The target is the Glcg protein.

Target sequence: MTDLTLDTARKILDATLAKGVEKKLKPLAVMVLDARGCLKAAAAQDGTSLMRAEVAHGKAYGALALGLGSRALFQRAQEQAYFIDAVNTLAQGRMVPVPGGVLILDGANLLGAVGVSGDTSDNDEICAIAGIEAAGLKANPG

Starting minibinder: MSAEEQRAAFLRFVRRIPARFDPGTQVVVVLYDRNGREVGRYTLTVQNDDDDDDDDDRVVIIRRN

Here is the predicted structure of the unmutated complex.
Amino acid sequence: MTDLTLDTARKILDATLAKGVEKKLKPLAVMVLDARGCLKAAAAQDGTSLMRAEVAHGKAYGALALGLGSRALFQRAQEQAYFIDAVNTLAQGRMVPVPGGVLILDGANLLGAVGVSGDTSDNDEICAIAGIEAAGLKANPG
Amino acid sequence: MSAEEQRAAFLRFVRRIPARFDPGTQVVVVLYDRNGREVGRYTLTVQNDDDDDDDDDRVVIIRRN
Repeated sequence: MTDLTLDTARKILDATLAKGVEKKLKPLAVMVLDARGCLKAAAAQDGTSLMRAEVAHGKAYGALALGLGSRALFQRAQEQAYFIDAVNTLAQGRMVPVPGGVLILDGANLLGAVGVSGDTSDNDEICAIAGIEAAGLKANPG
Repeated sequence: MSAEEQRAAFLRFVRRIPARFDPGTQVVVVLYDRNGREVGRYTLTVQNDDDDDDDDDRVVIIRRN
């Protein structure tokens, strides 16, 4: 299985949202991108603020852009802010370098990424990890 | 902003995110209420637009499942 299937993306999406409900988190937006950065699945709960979908997308896209979960991008932004700013400019602002963007792996194969926004970045990350693991895949938050 | 307006805005944004350009590519979009109950599930299908303008825009067809 070399590509993220629609059915796998749906399972990840549903389980990510279910984790947020279980933890009684604020409303979430979730984006699932394939390894090429193209959209496979998306969800939102009522009550998300205006930019939550865009932030969720940028967390996933940014993780794919550098091949590092967004927690690693967050650490890099603290240590090498100029580099992250330059790369984000090249990405046309589609990189949100804080936790909640998690790479989806099947063994050594990068299948895509999940982006979550709506609660704290740590809680967003927990939900993304839970969704990926519910699909039997490896989560790499960075 | 009403729930219906929020959902419409979300769908508009999602349609702008690049999908694979191959005709027949599908994307699933799910909308949930505040309690986490599913209130809508859509399949977006990418198709070729045979209207040959200089922008080769894909037509996205939305089907409620």

Every structure and binding effect described here is computed, and none has been measured.

Against the starting design, our first template, A3→P + V14→A + D52→T likely loses on binding. Shortening V14 in the binder's helix removes its contact with target A42, and P3 no longer grazes target D46. Binder position 52 stays out of contact. The pose shifts, bringing some new contacts but breaking binder Q6's hydrogen bond to the target's G47 backbone and binder R7's salt bridge to target D46. No single change can be blamed, and the template stays.

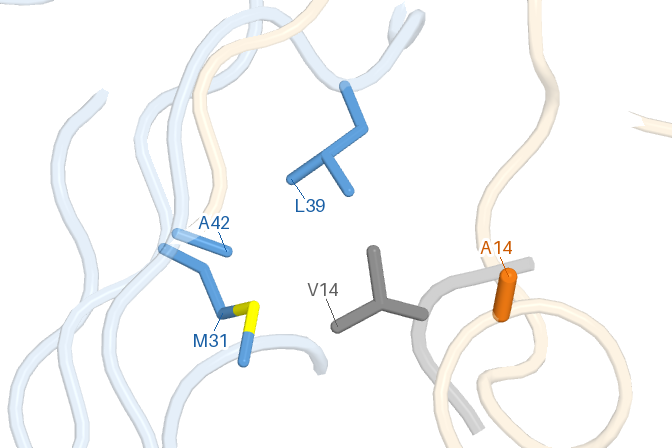
V14→A, with the old side chain in gray, the new one in orange, and target M31, L39 and A42 in blue. Each close-up shows one of several predicted models, with close polar atoms joined by dashes; only those that persist from model to model count as bonds in the text.

F10→I + F13→H + R34→H is predicted to leave the binder's hold much looser than the template's. In the template, F10 lies against target M31, A42, A43, A44 and A53, and F13 against target M31, A53, E54 and H57, while R34 only skims the surface. The variant cannot be placed reliably, so we can only infer that it misses the two broad, nonpolar rings.

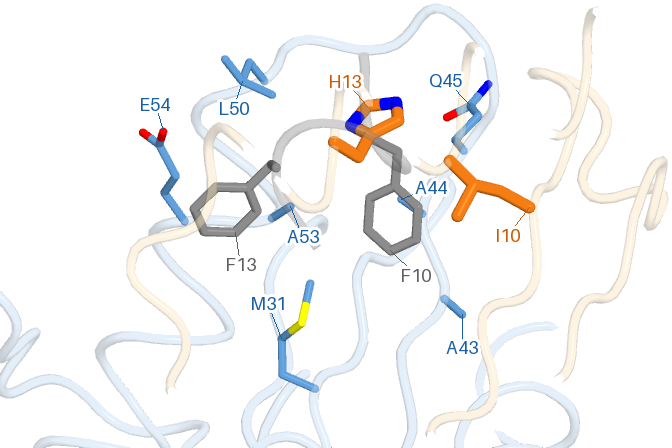
F13→H and F10→I, with target residues including M31, A43, A44, A53 and E54.

F13→Y + I17→L + V28→L likely makes a tighter binder than the template. Y13 keeps a ring against target M31, A53 and E54, though it lets go of H57. Binder L17 covers target M31, L39 and H57, as isoleucine did. On the binder's first strand, L28 loses target L6 but still rests against target R10 and makes backbone hydrogen bonds to K40 and A42. Binder V14 also reaches target M31. These conservative changes may refine the fit together, and all three enter the template.

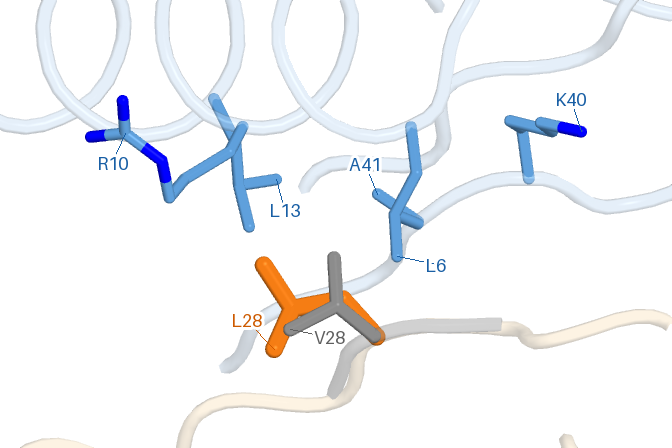
V28→L among target L6, R10, L13, K40 and A41.

Checked in silico, R7→H + V14→G + V27→W looks like a major downgrade. The old residues supply a salt bridge to target D46, contact with target M31, and contact with target L39 and K40, respectively. No trustworthy bound arrangement emerges for the variant. A lost charge, a helix loosened by glycine and an oversized tryptophan are all possible causes.

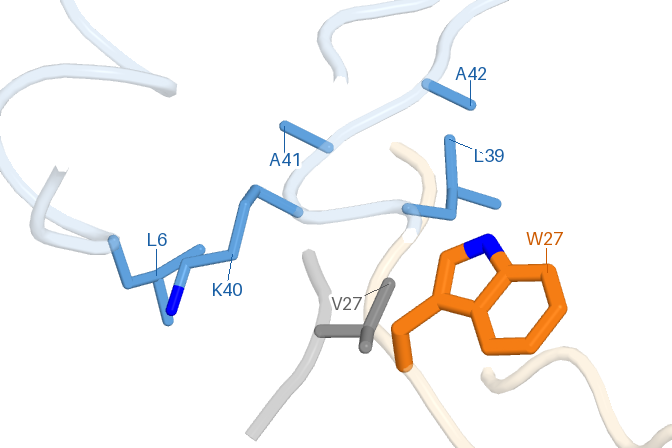
V27→W beside target L6, L39, K40, A41 and A42.

Against the target, M1→V is expected to make for an essentially unchanged binder. Neither side chain makes lasting contact from this end of the chain, and the template keeps methionine.

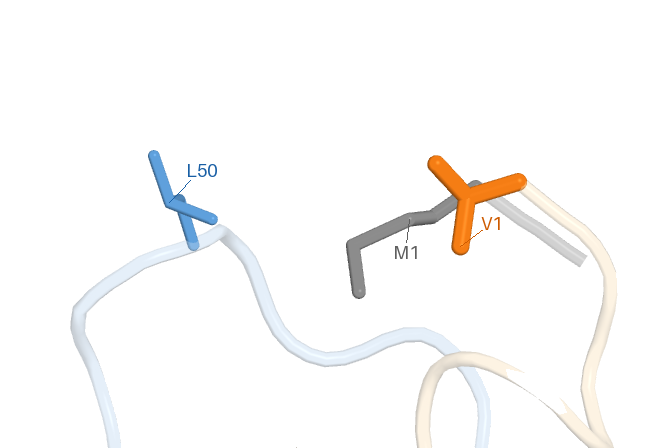
M1→V, shown with target L50.

Against the template, R7→E likely loses on binding. Arginine pairs with target D46, whereas glutamate shares that residue's negative charge and finds no stable partner. Binder R34 takes over the salt bridge, but binder Q6 loses its bond to target G47 and binder V14 leaves target M31. The replacement bridge apparently does not make up for these losses along the helix.

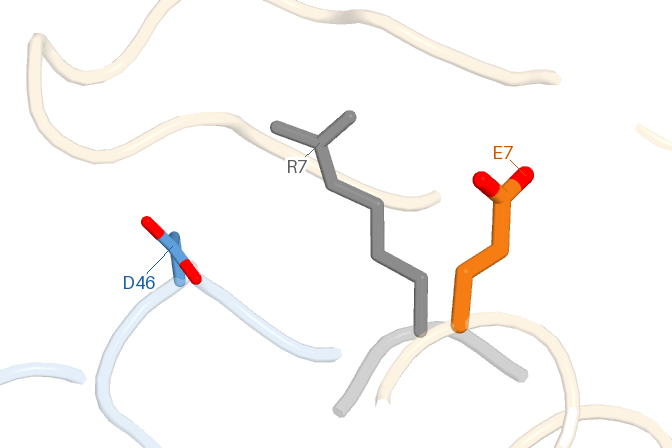
R7→E, shown with target D46.

V29→L leaves the modelled hold looser than the template's. Valine only brushes target A42, while leucine settles against it, and binder F10 loses contact with target M31. The extra bulk may gain one contact by disturbing a more useful one.

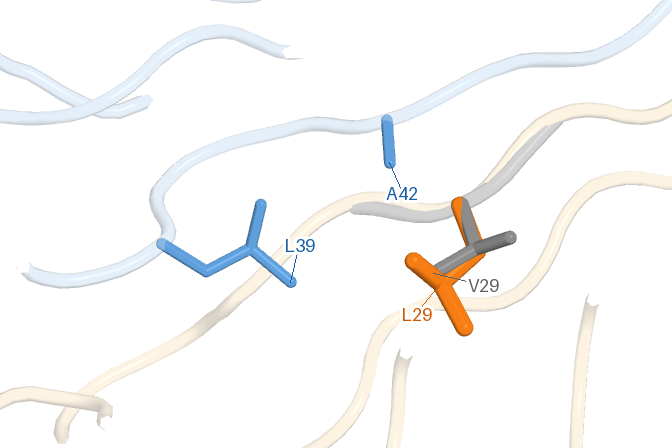
V29→L near target L39 and A42.

Q6→S + R20→E + D33→Y likely makes a looser binder than the template. The shorter S6 gives up the hydrogen bond to target G47 and merely grazes T48. E20 loses arginine's salt bridges to target D3 and D34 and its contacts with R36 and C38, while Y33 stays marginal. New contacts appear, including a hydrogen bond from binder Y13 to target H57, but binder P18 loses its backbone bond to target L39. The three effects cannot be separated.

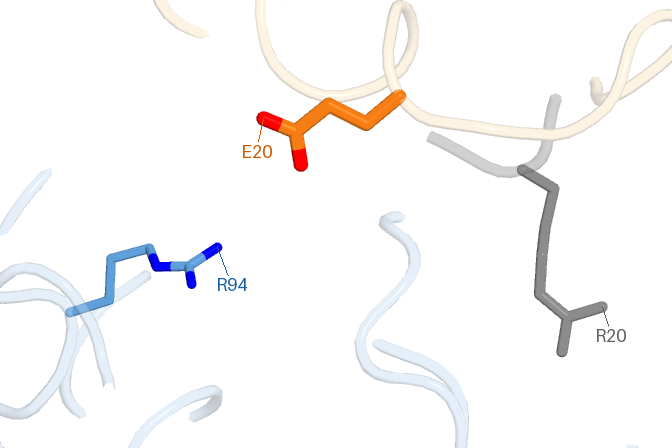
R20→E with target R94, the old binder overlaid on the new pose.

In silico, F21→N looks like an upgrade, and it joins the template. Neither residue holds the target from this loop, and binder R20 even loses its salt bridge to target D3, so the contacts do not explain the gain.

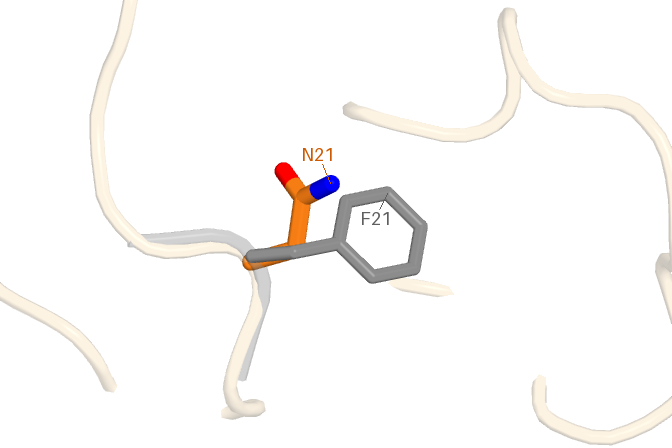
F21→N, with no target residue near enough to draw.

N35→E + I61→E + R63→E makes for about the same predicted binding as the template. Binder position 35 grazes target V21 either way, and positions 61 and 63, on the third strand, remain out of contact. Negative charge seems tolerated here, but the variant is not kept.

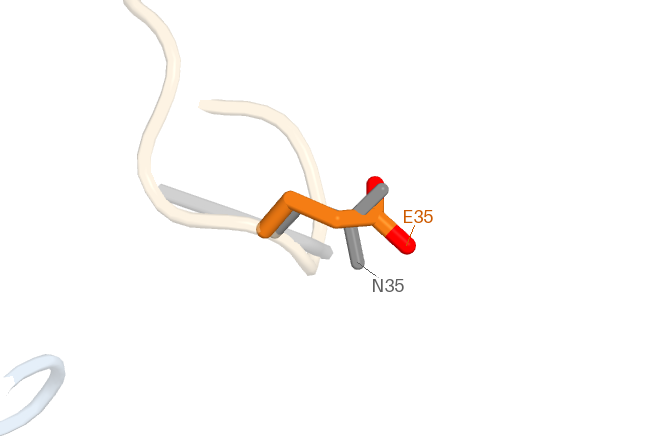
N35→E, with no target residue within drawing range.

Against the template, M1→L + V14→L + D33→H likely loses heavily on binding. L14 extends valine's contact with target M31 to L39 and A42, L1 now brushes target L50, and H33 skims target Q45 and D46 as aspartate did. Binder R41 even gains a salt bridge to target D14. Added contacts hardly explain a loss, although leucine might crowd the space beneath the helix.

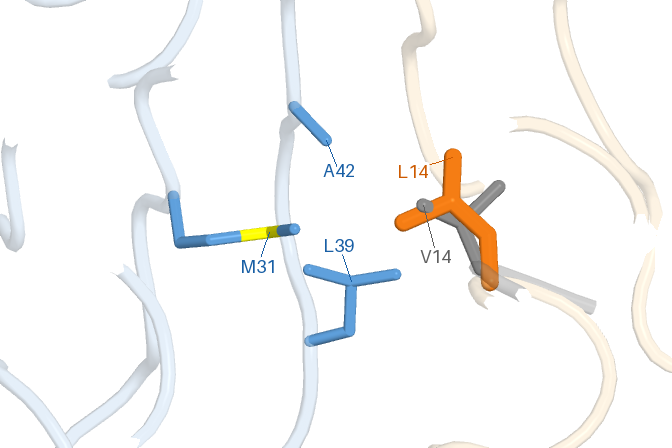
V14→L with target M31, L39 and A42.

F10→Y + L28→D + V29→L leaves the computed hold far looser than the template's. Y10 retains phenylalanine's contacts and adds a hydrogen bond to the target's A43 backbone. D28 keeps the backbone pairing, touches target L6 and forms a salt bridge with target R10, while L29 only grazes target A42. Stripping water from a hydroxyl and a carboxylate may cost more than the new bonds repay. However, V29→L has already lost on its own, so the blame is uncertain.

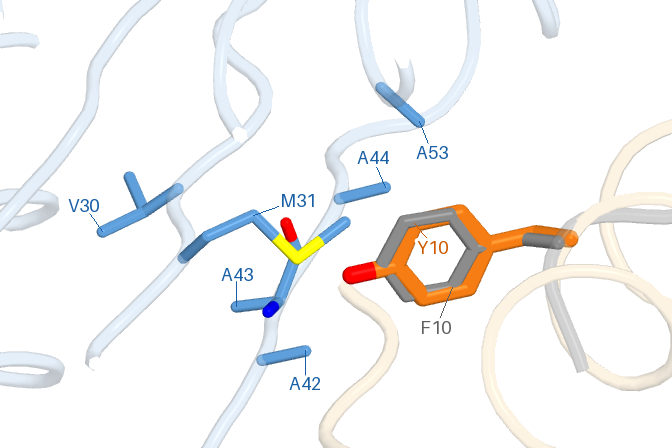
F10→Y among target V30, M31, A42, A43, A44 and A53.

R7→H likely makes a much looser binder than the template. Histidine still reaches target D46, but a hydrogen bond replaces the salt bridge. Since glutamate also loses here, the natural inference is that this site prefers arginine's long, positively charged side chain, which the shorter, mostly neutral histidine cannot imitate. The contacts do not show why histidine costs so much.

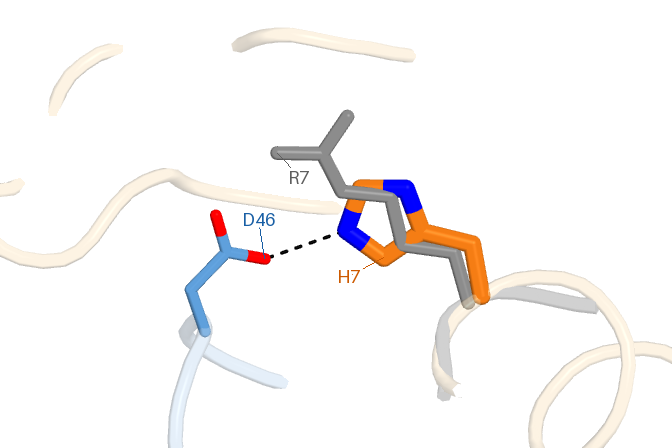
R7→H beside target D46.

Checked in silico, D33→Q looks like a wash. Both side chains only skim target Q45 and D46. Binder R34 gains a backbone hydrogen bond to target Q45 without evident benefit, and the template retains D33.

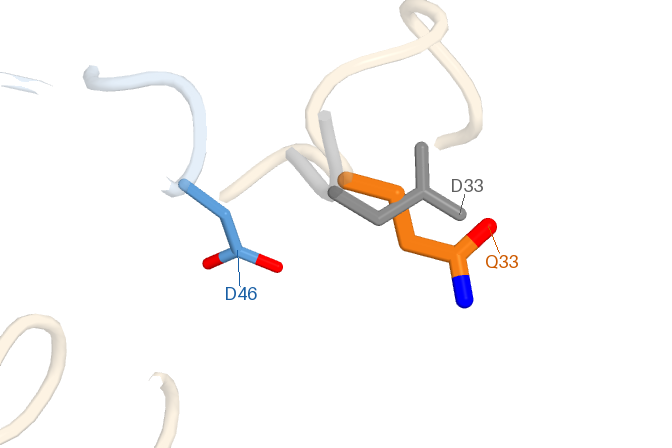
D33→Q near target D46.

Against the target, A19→R + Y32→F + R41→S makes for a better predicted binder and becomes the template. Without its hydroxyl, F32 gives up a hydrogen bond to target D14. It keeps its contacts with target L17, A43 and Q45 and its backbone bonds to A44 and D46, and it also reaches target L13. S41 drops arginine's faint contact with target R10 and D14, while position 19 still brushes target C38 and L39. A fully nonpolar ring may suit the leucines, and removing a positive charge near target R10 may help, but neither change is tested alone.

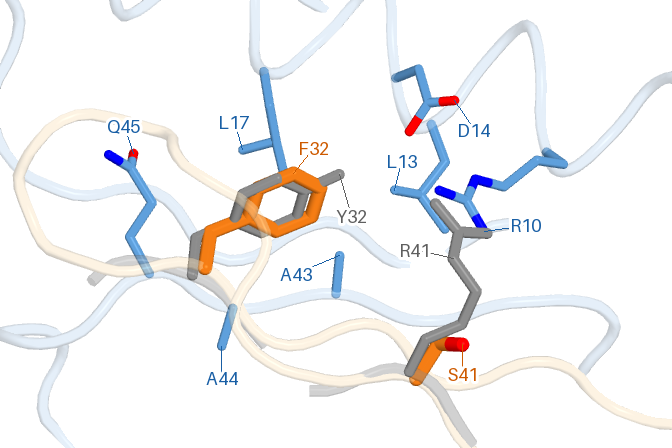
Y32→F and R41→S, with target residues including R10, L13, D14 and L17.

Against that template, R20→E + D22→E + I61→E likely wins on binding, and all three changes are kept. None of the glutamates makes lasting target contact, and of the old residues only R20 did. Replacing it sacrifices a salt bridge to target D34 and contacts with R36 and C38, but also removes a positive charge beside target R36. Binder N21 now meets target C38 and binder V14 trades target A42 for M31, while binder L17 leaves target M31 and binder P18 loses its bond to target L39. Relieved repulsion could contribute, but R20→E also appears in an earlier losing variant, so any benefit may depend on the residues around it.

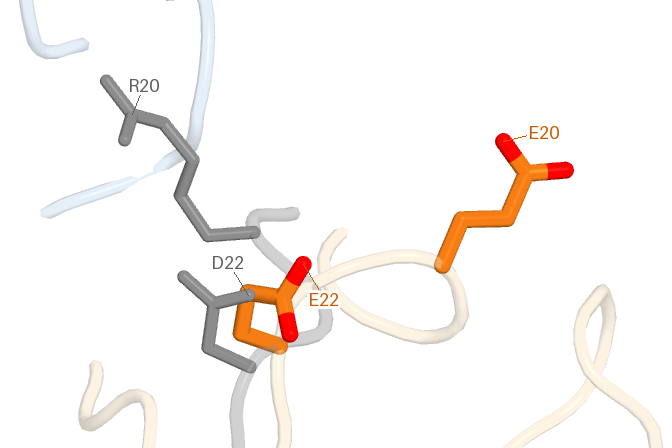
R20→E and D22→E, with the old binder overlaid on the new pose and no target residue close enough to draw.

This variant is the best overall, with a confidently modelled interface and far better predicted binding than the starting design.

Final sequence: MSAEEQRAAFLRYVRRLPRENEPGTQVLVVLFDRNGREVGSYTLTVQNDDDDDDDDDRVVEIRRN

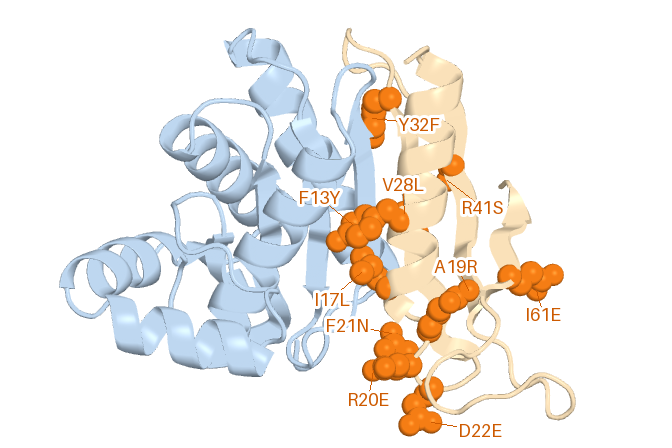
The whole final complex, with the target in pale blue, the binder in pale orange and side chains that differ from the start as orange spheres.

Against this target, the predictions favor a binder that presents a strand and a helix together. The strand pairs its backbone with target K40, A42, A44 and D46 through binder positions 28, 30 and 32. Their nonpolar side chains, leucine, valine and phenylalanine in the best design, lie against R10, L13 and L17 on a target helix.

On the binder's helix, the favored arrangement has aromatic rings at 10 and 13 over target M31 and A53, a compact valine at 14, and an aliphatic residue at 17 against target L39 and H57. Arginine at binder position 7, paired with target D46, has the clearest support from single changes, and glutamine at 6 adds a bond to the target's G47 backbone.

The predictions argue against replacing binder R7 or enlarging binder V29. Less directly, because these changes come in groups, they discourage resizing binder V14 or adding polar groups at binder positions 10 and 28. Polar and acidic residues are better placed in the binder's loops and third strand, and an extra contact does not by itself mean tighter predicted binding.